Side-chain replacements in a nanobody modelled against a Hypericibacter carrier domain

Target, a carrier domain-containing protein from Hypericibacter: MSAIETKVIEIIARESGLDRAKISANSTLKDLDIPSLDFVQIMFAIEEEYKIYLPTNDPRAETGSVASLVAEIERQLAAKSA

Starting nanobody: QVQLVESGGGLVQAGGSLRLSCAASGRTFSIARMGWFRQAPGKEREIVGAIGALTGRTYYADSVRGRVTISRDYAQNTVYLQMNSLKPEDTAVYYCAAQERPGGRRIASASSYDYWGQGTQVTVSS

Modelled complex:
């Protein structure tokens, strides 16, 4: 588990109130039943943590996994360093 | 120490537009999450929208979505609330607020904001 994946799971748990043990890389925010405001909370927190802007669609339609979110963060951090 | 001063309130006809400004003192402005709240007589203070620390991500309450835009000018330490298609139910005192260290803090909860302006009155007549 990468350091970014670990932090993202911590942020999801913190901002949504979900038990961290119920969140994995394969989890989707839709399947975790995260309310739309909590999804917004999570996006704000990730962007503030890594100083990036995530290109996400309507949170209520989001079906991506934690792993895909982590991959997007990693891609943006690599581009920022270039 | 952050001080926030709202301006731009006033009387406006329904369907009209108004831009509110929030001037912030202090260089830590760039790391603060900023929010706009409003309070109508006899009601609780409610979120209108917010803009993220260090980023341009915005959040808008459903009651105003599509009618308001929040923007930030980091060079002037100012946050704006552009309101269009105003309705009489938008009548309220509008407050600018800041979360200096926003991690883990609720965007929509007034109690989670550290600094508040004095407010500016917006009155929308029919």
């Amino acid at each position: 588990m990468s350091a970014i994946e670990t932090k993202v799971i911590e942020i999801i748990a913190r901002e949504s109130g979900l038990d961290r043990a119920k969140i994995s890389a394969n989890s989707t925010l839709k399947d975790l039943d995260i309310p739309s405001l909590d999804f917004v909370q999570i996006m704000f927190a990730i962007e503030e943590e890594y100083k990036i802007y995530l290109p996400t669609n309507d949170p209520r339609a989001e079906t991506g996994s934690v792993a895909s979110l982590v991959a997007e963060i990693e891609r943006q951090l690599a581009a920022k360093s270039a | 120490q952050v001080q926030l001063v709202e301006s731009g309130g006033g009387l406006v006809q329904a369907g009209g537009s108004l831009r509110l400004s929030c001037a912030a003192s202090g260089r830590t402005f760039s790391i603060a999450r900023m929010g706009w709240f409003r309070q109508a007589p006899g009601k609780e203070r409610e979120i209108v929208g917010a803009i993220g620390a260090l980023t341009g991500r915005t959040y808008y309450a459903d009651s105003v979505r599509g009618r308001v835009t929040i923007s930030r000018d980091y060079a002037q330490n100012t946050v704006y609330l552009q309101m269009n298609s105003l309705k009489p139910e938008d009548t309220a005192v509008y407050y600018c607020a800041a979360q200096e260290r926003p991690g883990g803090r609720r965007i929509a909860s007034a109690s989670s904001y550290d600094y508040w302006g004095q407010g500016t009155q917006v009155t929308v007549s029919s």

Residues were numbered sequentially along each chain, without an antibody numbering scheme. The site on the target comprised helical residues R14, E15, L37, D38, V40, Q41, M43, F44, A45, E47 and E48, and loop residues K51 to T56. It combined a hydrophobic patch around F44 with several acidic side chains. In the starting design, nanobody R33 (CDR1), R57 (CDR2) and R106 (CDR3) formed salt bridges with target E48, E47 and D38, respectively, while nanobody Y59 and I107 covered target V40 and F44.

All structures and effects on binding were predicted computationally, and none was measured. Each trial was made on, and compared with, the best design so far, called the template. Replacements always refer to the nanobody.

1. The combination F29D, L54F and Q99K ranked worse than the starting design. Nanobody L54, in CDR2, had rested against target K51, whereas F29 and Q99 had no steady contact with the target. The variant could not be placed reliably, and the effects of the two new charges and the ring could not be separated.

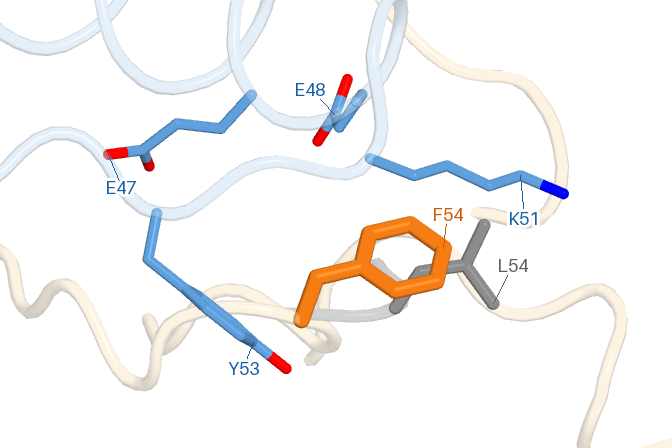
L54F near target E47, E48, K51 and Y53, with the old side chain in gray, the new one in orange and target residues in blue. Dashes in these pictures mark polar contacts in a single prediction; some don't hold up in repeat predictions, and the text doesn't count them.

2. L54F alone scored level with the template. The phenylalanine lay against target K51 as the leucine had, and nanobody T55 gained a contact with target I52. Either hydrophobic side chain apparently suited the lysine's aliphatic stem, which pointed to F29D or Q99K in the previous loss. The template was unchanged.

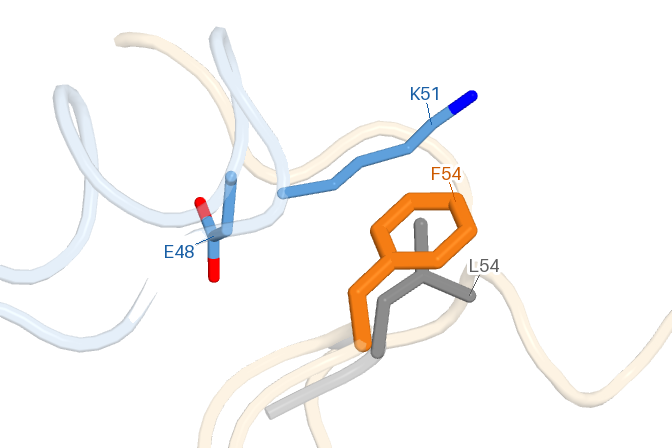
L54F beside target E48 and K51.

3. With R33Y, G52V and I107L, the design came out far behind in the prediction. Nanobody R33 had paired with target E48 and lain against F44, G52 had grazed both, and I107 had covered target V40, Q41 and F44. No dependable binding geometry emerged. Loss of charge, crowding at the glycine and altered branching at 107 were all possible causes.

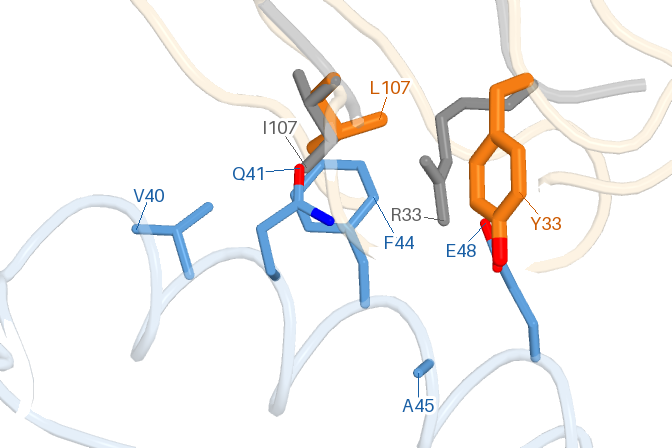
I107L and R33Y, superimposed on the template's pose, with target V40, Q41, F44 and E48.

4. Y59R, P102L and R105Y together ranked far worse. Nanobody Y59 had covered target L37, V40 and F44, P102 had touched target E48, and the R105 backbone had hydrogen-bonded to target Q41. The variant's position was uncertain. A charge on the hydrophobic patch may have been costly, as may reshaping CDR3.

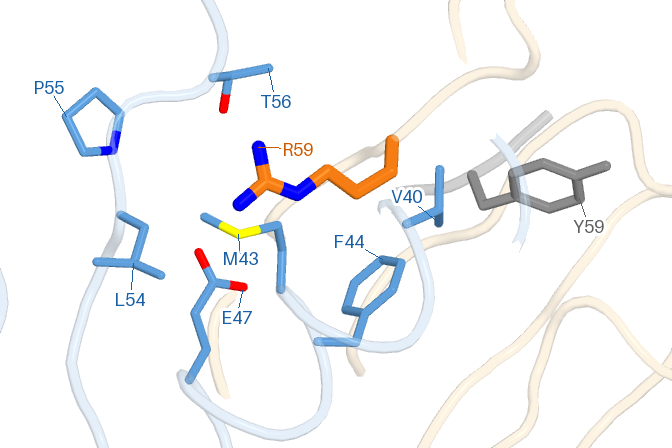
Y59R with target V40, M43, F44 and E47.

5. A variant carrying G52S, R106Y and I107A scored far below the template. Besides its salt bridge to target D38, nanobody R106 had bonded to the backbone of target E15 and leaned on Q41. Tyrosine could not supply the charge, nor alanine the bulk of I107, but without a credible model of the complex these explanations remained tentative.

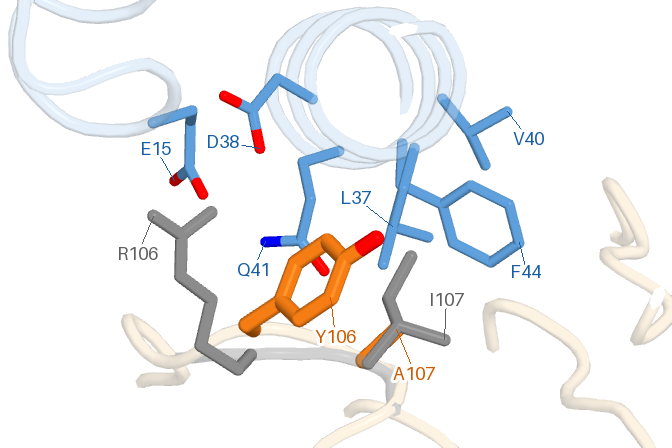
I107A and R106Y, overlaid on the template's pose, with target E15, D38, Q41 and F44.

6. A32L, L54F and G56F came out far ahead in the prediction, and all three entered the template. Nanobody position 32 still made no steady contact, F54 kept the contact with target K51, and F56 only brushed target Y53, like the glycine before it. Elsewhere, nanobody T55 gained a hydrogen bond to target E47, and R106 a salt bridge to target E15. The replaced residues' own contacts did not explain the gain. Since L54F alone had been neutral, the other replacements or the combination may have adjusted the loops.

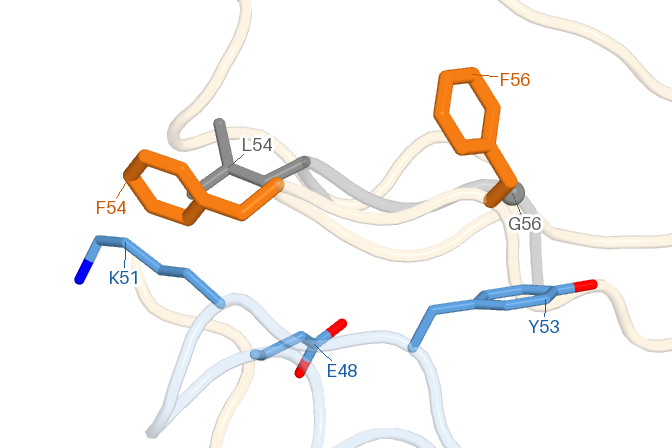
L54F and G56F near target E48, K51 and Y53.

7. The set R57I, R105Q and I107Y ranked far worse than the new template. Nanobody R57 had stretched across target M43 and F44, paired with E47 and bonded to the backbone of target L54. Isoleucine could make neither polar interaction. Both CDR3 residues had also held target Q41 through their backbones, so the cause was unresolved, as was the variant's placement.

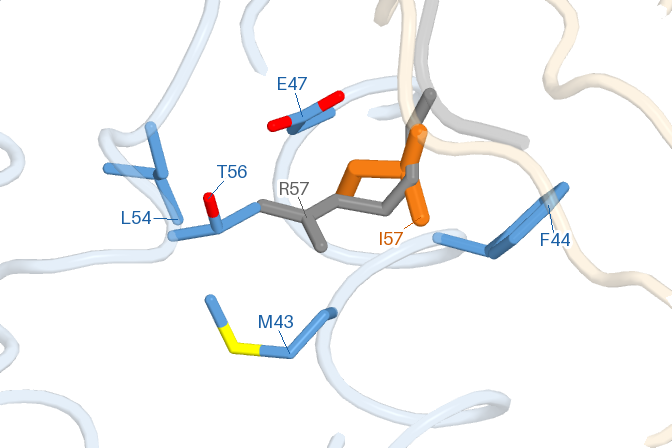
R57I, set on the template's pose, with target M43, F44, E47 and L54.

8. F54I scored below the template. Isoleucine still met target K51, but the distant salt bridge between nanobody R106 and target E15 disappeared. As leucine and phenylalanine had earlier been equivalent, branching close to the backbone may have fitted this position less well, although the local contacts did not show why.

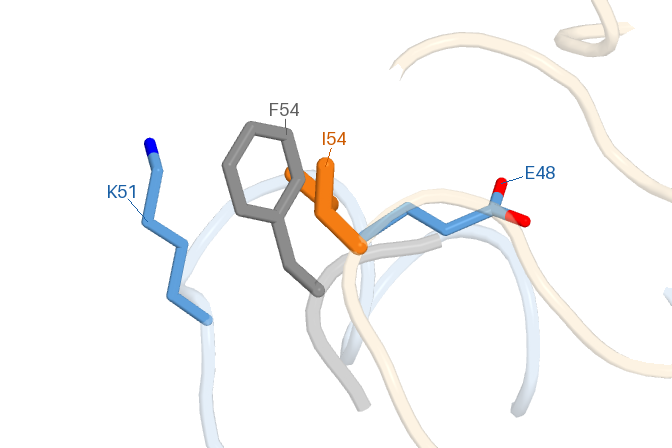
F54I beside target E48 and K51.

9. Combining F54W, R57K and G104A left the design far behind in the prediction, with no trustworthy pose. Lysine kept the charge at 57 but lacked arginine's several hydrogen-bond donors. Tryptophan enlarged the ring beside target K51, and alanine restricted a backbone that had bonded to target E15. Any of these could have contributed.

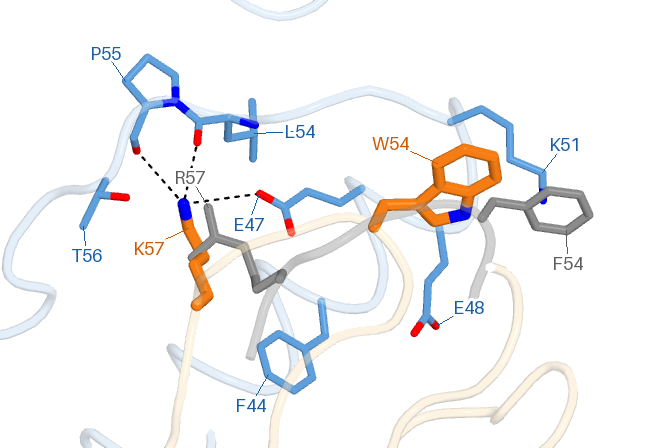
R57K and F54W with target F44, E47, E48 and K51.

10. F54R, R106F and I107A ranked far worse. The replacements put a positive charge where the ring had met target K51, removed the arginine that had bridged target E15 and D38, and shortened the side chain covering target F44. The complex was too uncertain for new contacts to be assigned.

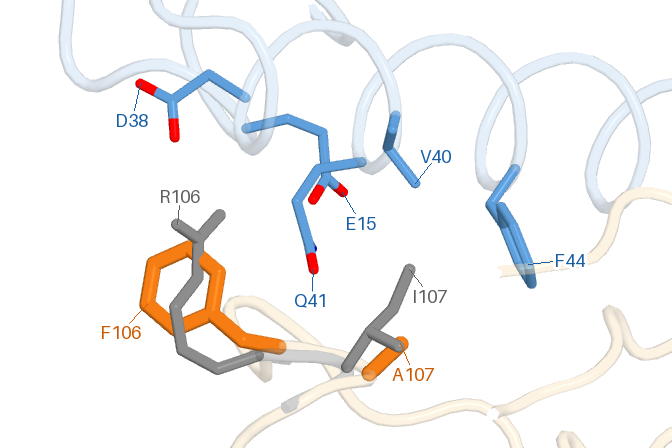
R106F and I107A, superimposed on the template's pose, with target E15, D38, Q41 and F44.

11. The variant with F56M, R57V and P102G scored far below the template and found no reliable orientation. Nanobody F56 had only skimmed target Y53, and P102 had rested on target E48. Losing the salt bridge from R57 to target E47 was a plausible cause, though glycine might also have loosened CDR3.

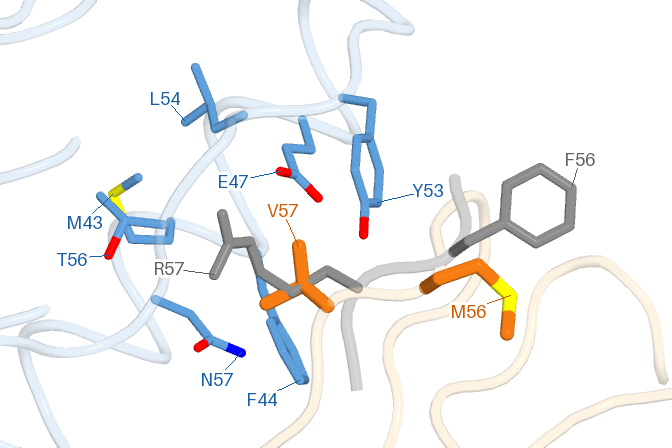
R57V and F56M with target M43, F44, E47 and Y53.

12. T55G ranked better and was carried into the template. Threonine had touched and hydrogen-bonded to target E47, whereas glycine merely grazed target Y53. Neighbouring nanobody F54, however, gained contacts with target E47, E48 and I52, suggesting that glycine let the loop seat the ring more closely. This apparently outweighed losing the hydrogen bond and the contacts of nanobody Y59, P102 and R106 with target F44, E48 and E15, respectively.

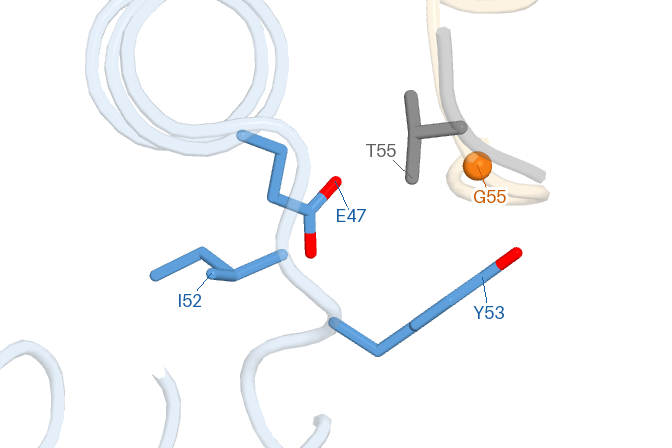
T55G with target E47, I52 and Y53.

13. F54S came out far behind in the prediction. The ring had nestled among target E47, E48, K51, I52 and Y53, while serine scarcely reached the first three. Nanobody F56 gained target I52 and Y59 regained target F44, but I107 lost target L37. This single replacement suggested that position 54 needed hydrophobic bulk.

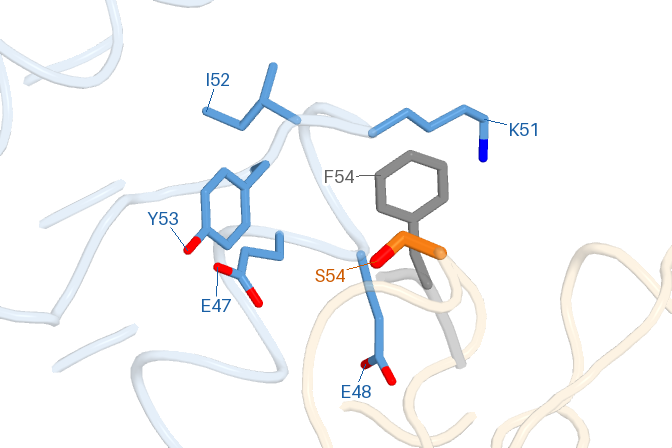
F54S among target E47, E48, K51, I52 and Y53.

14. A53V, R57D and T58N together scored far below the template. Nanobody A53 had sat against target E48 and bonded to it through the backbone, while T58 had been peripheral. Aspartate at 57 would be expected to repel target E47, but it was not tested alone, and no convincing complex was obtained.

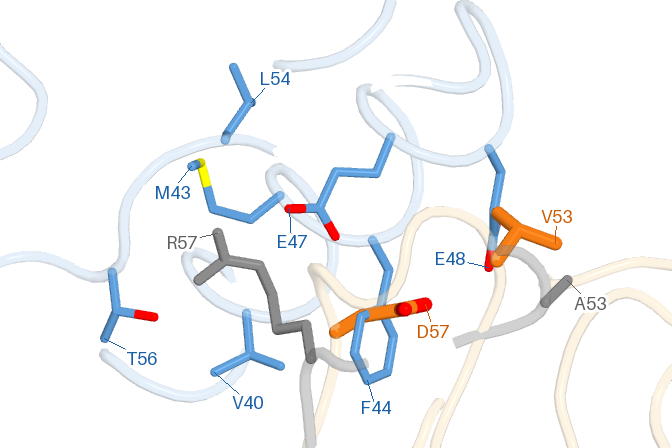
R57D and A53V, overlaid on the template's pose, with target F44, E47 and E48.

15. On its own, R33A ranked far worse. Alanine removed both the salt bridge to target E48 and the long side chain lying against target F44, and the nanobody could no longer be positioned with confidence. R33 thus appeared to be an anchor, through its charge, its packing or both.

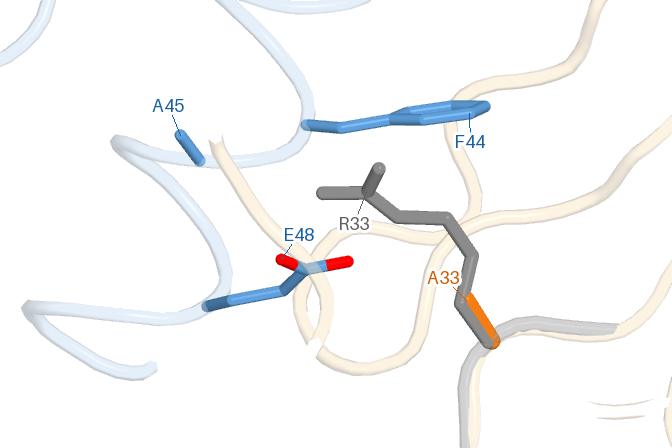
R33A, set on the template's pose, with target F44, A45 and E48.

16. With G55L, F56Y and R105H, the design fell far behind in the prediction. Leucine reached target E47 and I52, but nanobody F54 lost target I52 and Y53, as if displaced. Tyrosine did not keep the contact of F56 with target Y53. In CDR3, histidine lacked the backbone bond to target Q41, and R106 lost its bond to the target E15 backbone, although I107 gained target V40. Both loops had been disturbed.

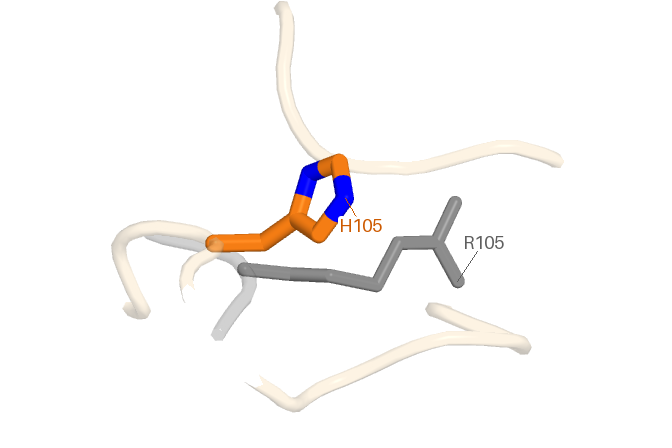
R105H, with no target residue close enough to be drawn.

17. R33H, G104R and I107H scored far below the template, leaving the pose undetermined. Histidine, shorter than arginine and mostly neutral, was probably a poor partner for target E48. At 107 it brought polarity to target L37 and F44, while G104R added bulk beside target E15. Their separate effects were unknown.

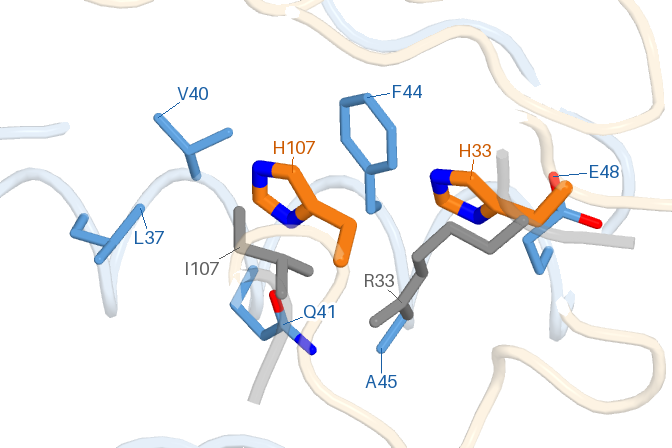
I107H and R33H with target L37, Q41, F44 and E48.

18. The replacements T58E, G103D and A108G ranked far worse. All three nanobody positions had touched the target only lightly. D103 formed a salt bridge with target R14 but also approached the like charge of E15. E58 only grazed target F44, and G108 lost the slight contact with target L37. Repulsion from this acidic surface, or a more flexible CDR3, may have outweighed the new pairing.

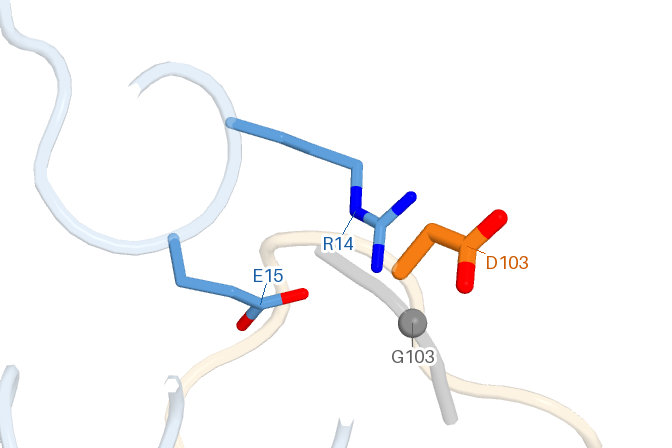
G103D with target R14 and E15.

19. R57T alone came out far behind in the prediction. Threonine still touched target M43 and F44 and hydrogen-bonded to E47, but lost the salt bridge and the bond to the backbone of target L54. The backbone of nanobody residues 54 to 57 gained bonds to target E47, while A53 left target E48 and F54 left target I52. CDR2 seemed to have rearranged, without compensating for arginine's charge and reach.

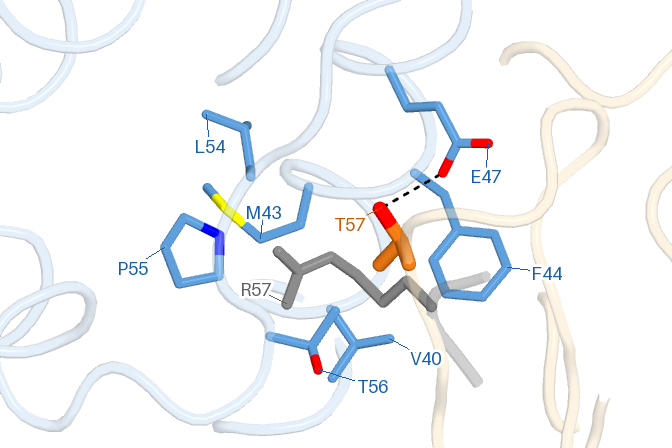
R57T with target M43, F44, E47 and L54.

The best design was that of trial 12, carrying A32L, L54F, T55G and G56F. It ranked far better than the start, with a moderately confident predicted interface.

Final nanobody: QVQLVESGGGLVQAGGSLRLSCAASGRTFSILRMGWFRQAPGKEREIVGAIGAFGFRTYYADSVRGRVTISRDYAQNTVYLQMNSLKPEDTAVYYCAAQERPGGRRIASASSYDYWGQGTQVTVSS

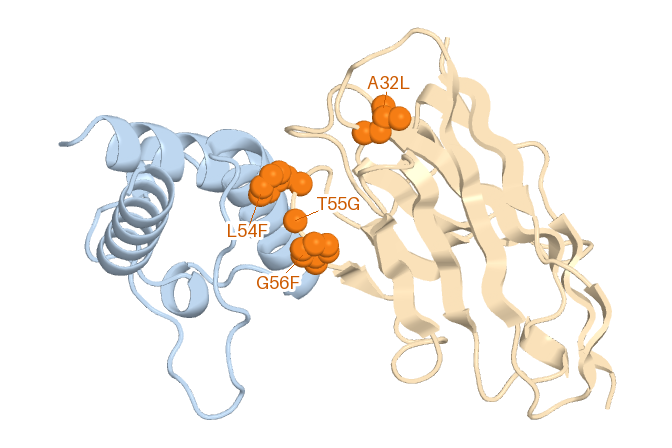
The final complex, with the target in pale blue, the nanobody in pale orange and side chains differing from the start as orange spheres.

Overall, the predictions favored arginines at nanobody positions 33 and 57, lying across target F44 and pairing with E48 and E47. They also favored phenylalanine at 54, beside target K51 and I52, with glycine at 55. L32 and F56, the latter against target Y53, accompanied the largest gain but were never isolated. The rest of the interface, altered only in combinations, had Y59 and I107 on the hydrophobic patch, R106 paired with target D38, and backbone bonds from nanobody A53 to target E48 and from CDR3 to target E15 and Q41. The predictions disfavored shortening R33 or R57 and placing serine or isoleucine at 54. Less directly, they argued against adding acidic residues near the target's glutamates or polar groups over its hydrophobic patch.